A binder for this site on peptidyl-tRNA hydrolase from Methanolobus faces a problem of mixed chemistry. The surface is largely helical, with aliphatic and aromatic side chains exposed among charged ones. Covering the nonpolar groups releases water, but any charge covered along with them needs a new partner. The designs described here were never made or assayed, so their structures and binding effects are all predictions.

The target sequence is MKDMWEYKQVIVIPEDVEMSPGKLGVQVAHASITPILKNLNRFDEIKEWFDDGKQQKKVVLKIKNRSKLLNFRDKATDEGYICEVIRDAGRTEVEPGTITALGFFPMKSEDIDKLTKKLSLFS

The starting minibinder, 69 residues long, is GVEELFEEIEELGEQIIEKNKDKDPEKMREAFEILFRMMRFVVENADEEDAEEFLREAIEILEEVLENS

Predicted structure:
């Protein structure tokens, strides 16, 4: 059952970047912590997400490619959403500076669902 | 190693909190403690090379946050 008051963090992954499961896990972790690291002054919202009994709920969605991810980021920032594009440091699997994820600051489901409703779960 | 990188992160966090002491620093410290626990979880579930890369990138972000404080 969907709880519109429930806090969640959305992370968006471009499908045109191939990553091993381990590398993908680390990039998702970067997408999770980076918007929070850059917005520690929003501590009440961070705490609500952390303490709501949902174990810091995260939802990982997919988008066709990096170009569409950047367009989605632009739409999100134009609408006032806090999010961060994650770029890989350039290890063996991808080139340096490769866009690997988009991470949103945690927020109430009703607020983020308006933006992300057309995206599919990552699988 | 990993523990040395965590020590750097803690030091940066304290500097960020100090630069923002006009804004409820106890709540800011609590938020940073949340982040620190999340980083620990990531490190515990990644191989050493990925863990160190993750923490070094986190340090770069925190250094930028401190500089822009």

The binder meets the target mainly through its second and third helices. Each variant is built on and compared with the baseline, the best design up to that point.

## Variant 1: D50→L

With D50→L, predicted binding is unchanged. The aspartate, in the binder's third helix, lies against the target's V26, whereas leucine touches the target's G22 and K23. Binder E53 also gains a hydrogen bond to the target's T92. One set of contacts seems to replace another of similar worth, and the starting design remains the baseline.

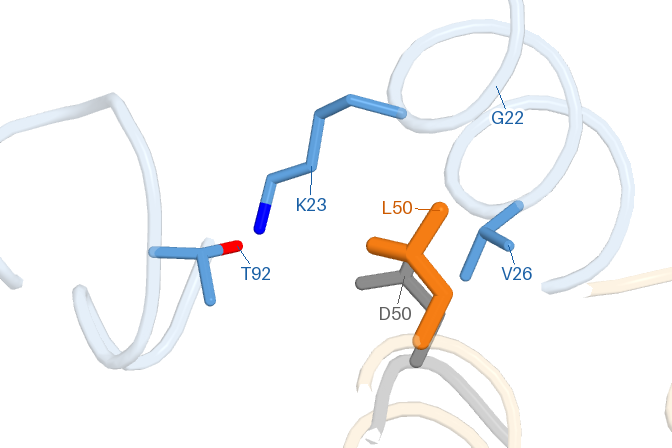
D50→L near the target's G22, K23, V26 and T92, with the old side chain gray, the new one orange and target residues blue. Dashes in these pictures mark polar contacts in a single prediction; the text goes by what most predictions agree on, which may be fewer bonds.

## Variant 2: D24→T, E53→F and I61→K

Together, D24→T, E53→F and I61→K are predicted to impair binding. In the baseline, loop residue D24 touches the target's F43, E53 forms a salt bridge with its K23, and I61 rests on its T34, L37 and K38. The variant yields no reliable bound structure. Removing an ion pair or placing lysine beside the target's K38 could each be costly, but the effects cannot be separated.

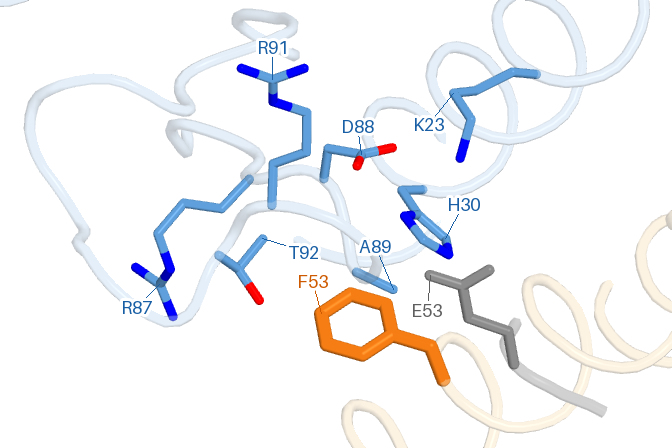
E53→F with the target's K23, H30, D88 and R91.

## Variant 3: E30→N

Computed binding goes down with E30→N. This glutamate in the second helix forms a salt bridge with the target's K47. The shorter, neutral asparagine touches the target's F43 instead, while binder D24 loses that ring and binder R56 comes near the target's like-charged R91. The lost ion pair is a plausible cause, and glutamate stays.

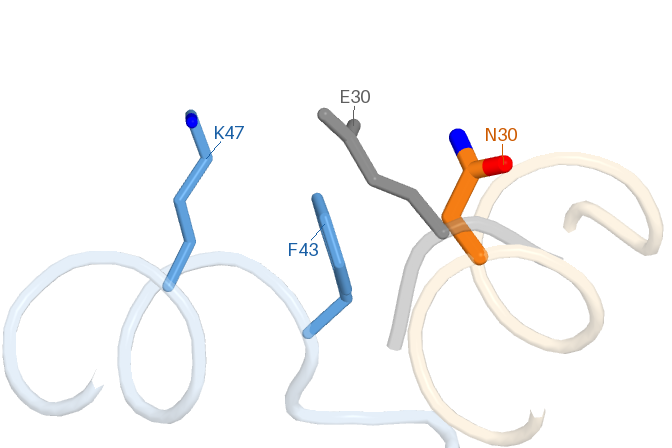
E30→N with the target's F43 and K47.

## Variant 4: A31→G and E53→P

The pair A31→G and E53→P is predicted to be deleterious. Glycine removes the methyl group that meets the target's F43, and proline removes the charge paired with its K23. No dependable complex emerges. Both replacements tend to destabilize helices, glycine through flexibility and proline through its missing amide hydrogen, so the binder's own structure may suffer.

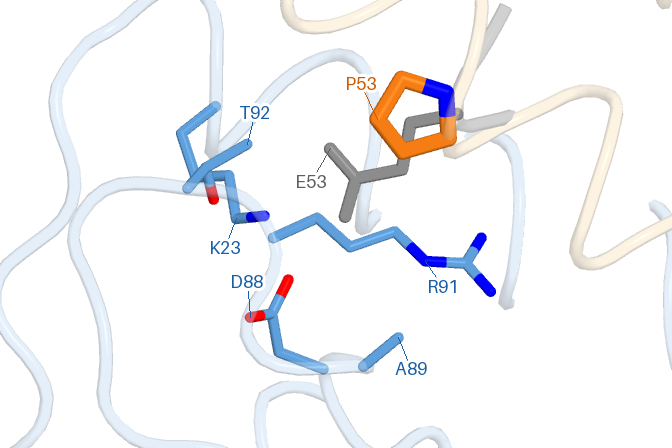
E53→P with the target's K23, D88 and R91.

## Variant 5: A46→V

A46→V is predicted to improve binding. Alanine, in the loop between the second and third helices, makes no persistent contact, while valine just grazes the target's V26. A larger nonpolar group suits that neighbor, although so faint a contact hardly explains the gain. This variant becomes the baseline.

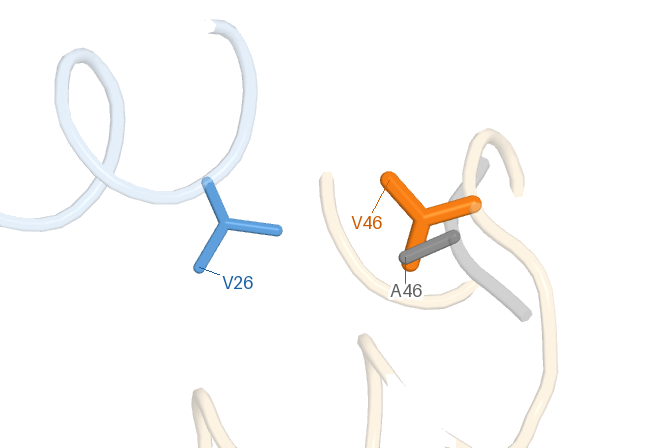
A46→V with the target's V26.

## Variant 6: E49→D

E49→D is predicted to be neutral. The glutamate, early in the third helix, only brushes the target's R91, and the shorter aspartate has no lasting contact. Binder E57 also ceases to sit near the target's acidic D88, to no net benefit. Position 49 appears peripheral, and the baseline stands.

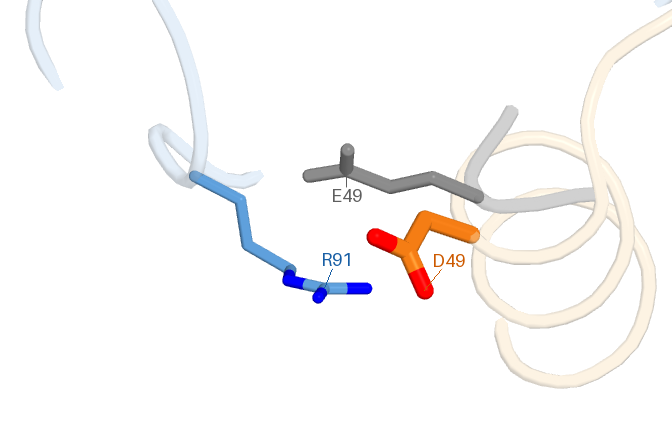
E49→D with the target's R91.

## Variant 7: D24→Q

Predicted binding is unchanged by D24→Q. In the current baseline the loop aspartate makes only glancing contact with the target's F43, and the longer, uncharged glutamine settles against the ring. The fuller contact brings no evident advantage, so the substitution is not adopted here.

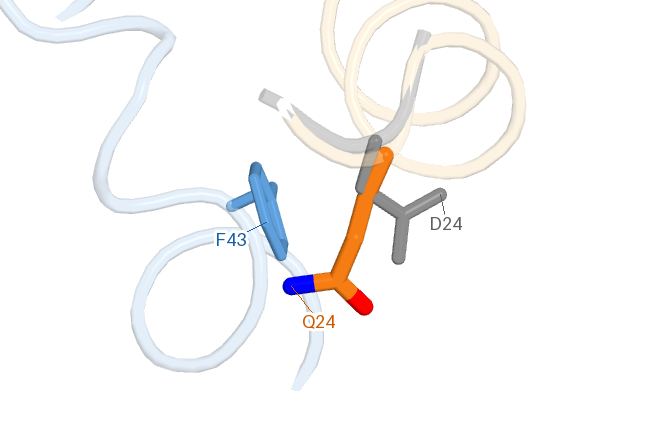
D24→Q with the target's F43.

## Variant 8: D24→Q, E57→D and I61→V

Combining D24→Q, E57→D and I61→V gives a predicted gain. Q24 again lies on the target's F43. In the third helix, D57 still touches the target's H30, but gives up the glutamate's hydrogen bond to it, the contact with the target's A89 and the proximity to its D88. V61 keeps isoleucine's partners, the target's T34, L37 and K38.

Since D24→Q alone is neutral, the benefit probably involves the shortened side chains, perhaps through less repulsion or an easier fit. All three substitutions enter the baseline.

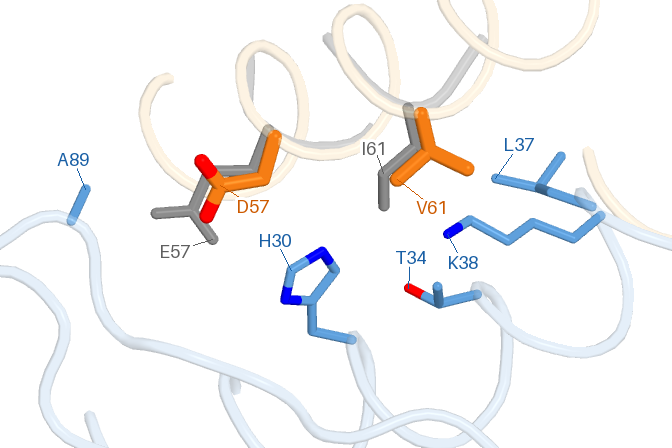
I61→V and E57→D with the target's H30, T34, L37, K38 and A89.

## Variant 9: M38→R and V65→A

M38→R with V65→A produces a large predicted loss. M38, in the second helix, rests on the target's W49. Arginine instead hydrogen-bonds to the target's Q56 and brings a positive charge close to its K58. In the third helix, alanine gives up valine's contact with the target's K38, and the binder also loses contacts with the target's N41, F43 and I46. Repulsion and poorer packing may both contribute.

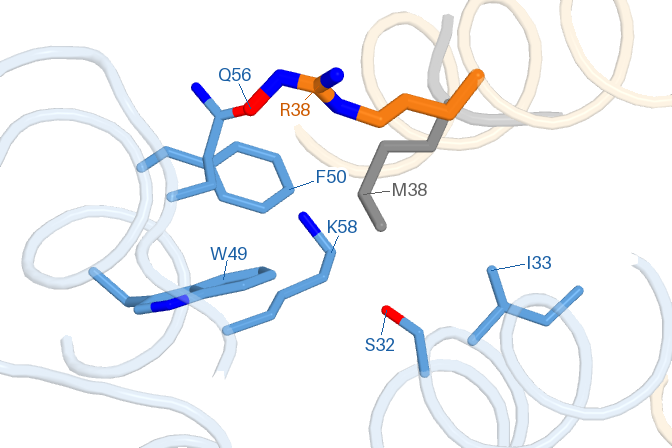
M38→R with the target's W49, F50, Q56 and K58.

## Variant 10: M38→W, E53→Y and F54→I

Computed binding goes down sharply with M38→W, E53→Y and F54→I. Tryptophan leaves the target's W49 for its I33, Q56 and K58. Tyrosine trades the salt bridge to the target's K23 for hydrogen bonds to its Q27 and D88, although binder D50 takes over the lysine. Isoleucine keeps the target's A29 and H30 but misses V26 and I33, which phenylalanine also covers. The new polar contacts apparently cannot offset the rearranged packing, though no one substitution can be blamed.

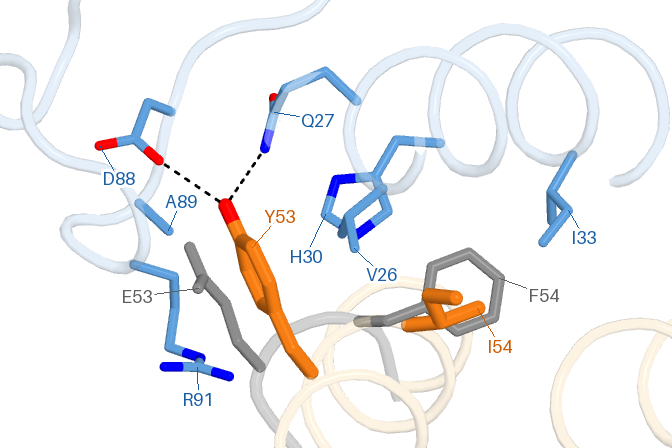
E53→Y and F54→I with the target's V26, Q27, H30, I33 and D88.

## Variant 11: D50→E, E53→L and A58→L

The set D50→E, E53→L and A58→L leaves predicted binding about the same. L53 still touches the target's R91 but cannot pair with its K23, a role that passes to E50. Farther along the third helix, L58 presses on the target's H30 and I33, where alanine only skims I33 and L37. The salt bridge may therefore be movable between binder positions. The baseline is retained.

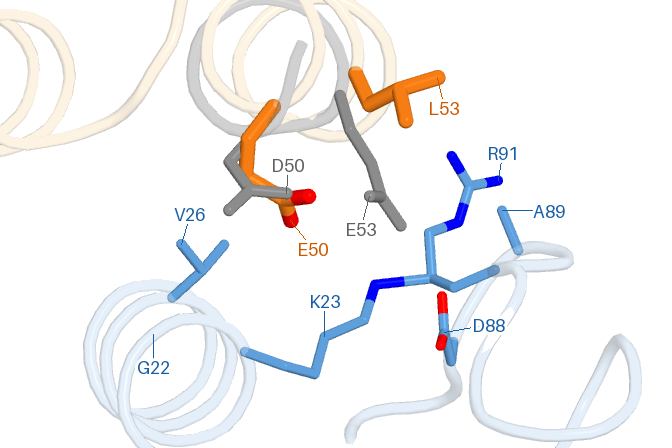
E53→L and D50→E with the target's K23, V26, D88 and R91.

## Variant 12: L35→F and M38→Q

Predicted binding is reduced by L35→F together with M38→Q. L35, in the second helix, lies among the target's I33, I36, L37 and L40. Phenylalanine keeps I33 and I36 but swaps the leucines for the target's I46 and W49. Q38 loses that tryptophan, and binder I34 and R37 lose the target's I46 and F50, respectively. The rigid ring may crowd its neighbors, but glutamine's share in the loss is unresolved.

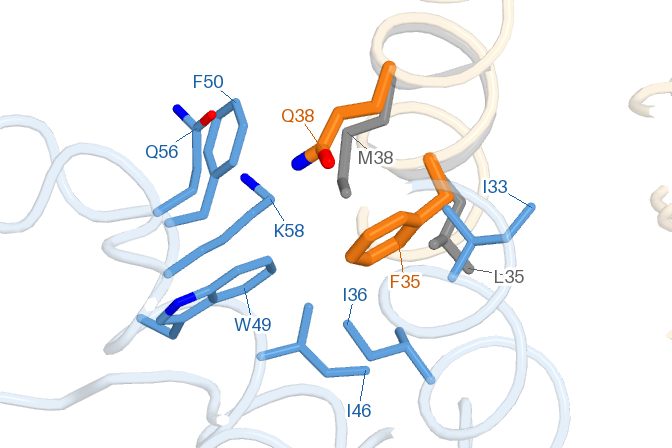
L35→F and M38→Q with the target's I33, I36, I46, W49 and F50.

## Variant 13: A58→E

A58→E is predicted to impair binding. Where alanine scarcely reaches the target's I33 and L37, glutamate contacts both and hydrogen-bonds to its H30. The likely cost is stripping water from a carboxylate among nonpolar groups, which the hydrogen bond does not repay. Leucine is accommodated here in variant 11, pointing to charge more than size. Alanine stays.

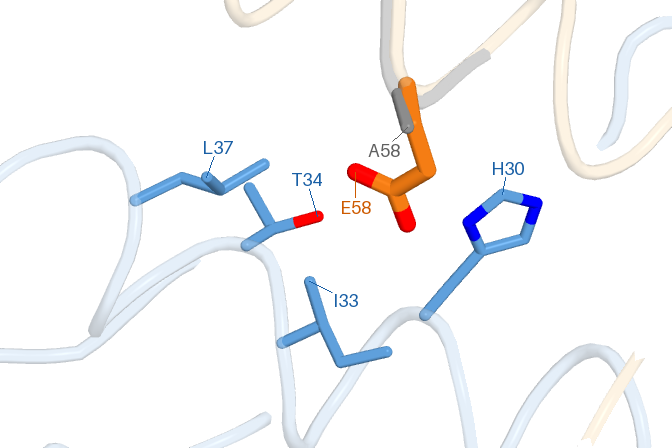
A58→E with the target's H30, I33, T34 and L37.

## Variant 14: L35→M

Computed binding goes up with L35→M. Methionine keeps leucine's contacts with the target's I33, I36 and L37, and drops the one with L40. No added contact accounts for the gain, but an unbranched, flexible chain may fit this nonpolar patch with less strain. M35 joins the baseline.

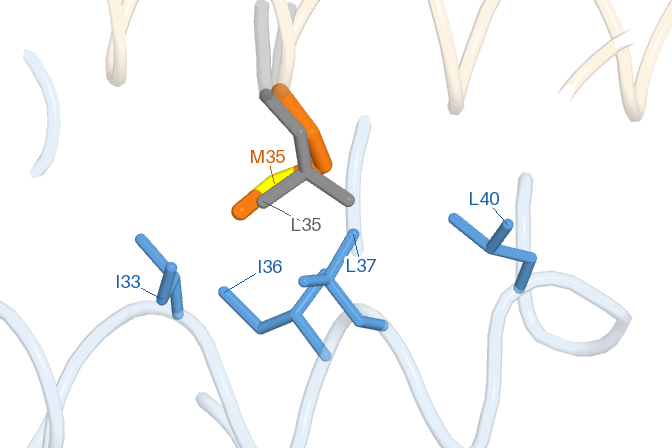
L35→M with the target's I33, I36, L37 and L40.

## Variant 15: L62→F

L62→F is predicted to be strongly deleterious. Both side chains touch the target's L37 from the third helix, so the differences lie elsewhere. Binder M28, D50 and V61 lose the target's N41, V26 and T34, respectively, and binder D57 approaches the target's acidic D88. Such scattered changes suggest that the larger ring shifts how the binder sits. Leucine is kept.

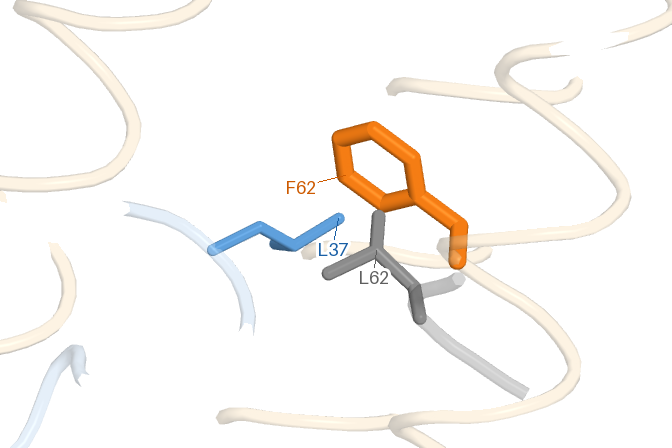
L62→F with the target's L37.

## Variant 16: I34→L and V46→M

Predicted binding is improved by I34→L with V46→M. In the second helix, L34 keeps the target's F50 but lacks isoleucine's contact with its I46. Loop residue V46 has no consistent contact in this baseline, whereas methionine reaches the target's V26, as binder E53 now does too. Better coverage of that valine is a reasonable explanation, although leucine may also contribute. Both substitutions are carried forward.

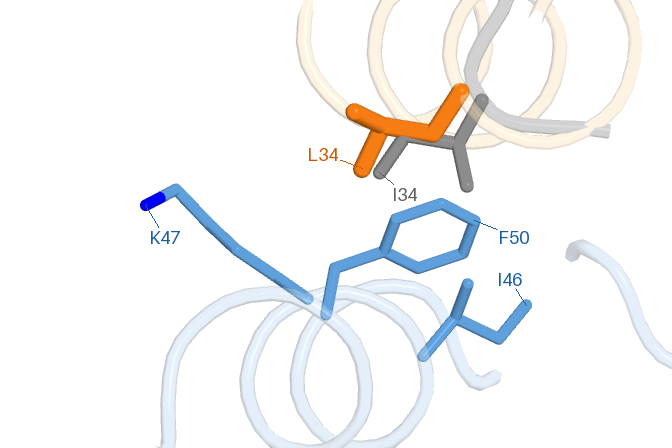
I34→L with the target's I46, K47 and F50.

## Variant 17: M35→A and M38→Q

M35→A with M38→Q is predicted to be neutral. Alanine only brushes the target's I33, I36, L37 and F50, all of which M35 contacts well. Q38 keeps the target's F50 and exchanges W49 for I33, while binder M39 gains the target's L37. This repacking may compensate for the smaller residue. It also suggests that the loss in variant 12 depends on the phenylalanine or on the pairing. The baseline keeps both methionines.

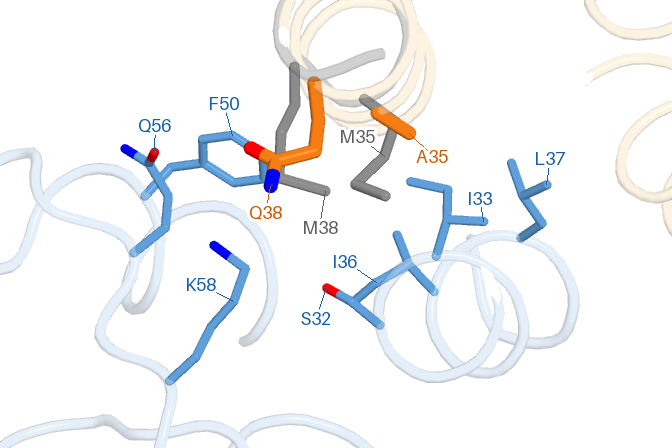
M38→Q and M35→A with the target's I33, I36, L37 and F50.

## What the site asks of a binder

The best design is variant 16, which carries D24→Q, I34→L, L35→M, A46→M, E57→D and I61→V. Its predicted binding is greatly improved over the start, and its interface is modelled with confidence.

Its sequence is GVEELFEEIEELGEQIIEKNKDKQPEKMREAFELMFRMMRFVVENMDEEDAEEFLRDAIEVLEEVLENS

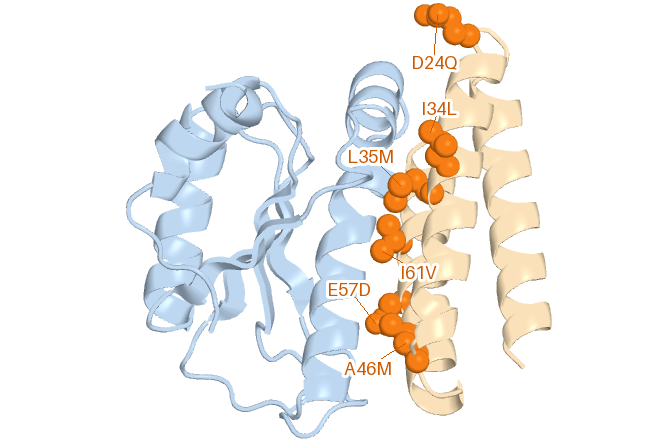
The final complex, with the target pale blue, the binder pale orange and side chains that differ from the start as orange spheres.

The predictions favor a nonpolar center built from side chains of suitable shape. On the binder's second helix, M28 covers the target's L40, A31 meets its F43 and I46, and L34, M35, M38 and M39 spread over its I33, I36, L37, W49 and F50. Methionine is preferred to leucine at binder position 35, although alanine is tolerated alongside Q38. Loop position 46 favors a larger nonpolar residue that reaches the target's V26. On the third helix, F54 lies over the target's A29, H30 and I33, while aliphatic V61, L62 and V65 cover the region of its L37 and K38.

Around this center, the predictions favor acids near the target's basic groups. Binder E53 pairs with the target's K23, D57 with its R91, and E64 with its K38. Binder E30 also seems worth keeping, although its early salt bridge is not among the final contacts. Binder positions 24, 49 and 50 tolerate the single substitutions tried.

The clearest things to avoid in the binder are a buried acid at 58 and an aromatic ring at 62. Phenylalanine at 35, arginine or tryptophan at 38, lysine at 61 and helix-breaking residues are also suspect, though they appear only in combinations. Extra contacts alone do not ensure a predicted gain, which seems to depend on matching the local polarity without displacing neighboring side chains.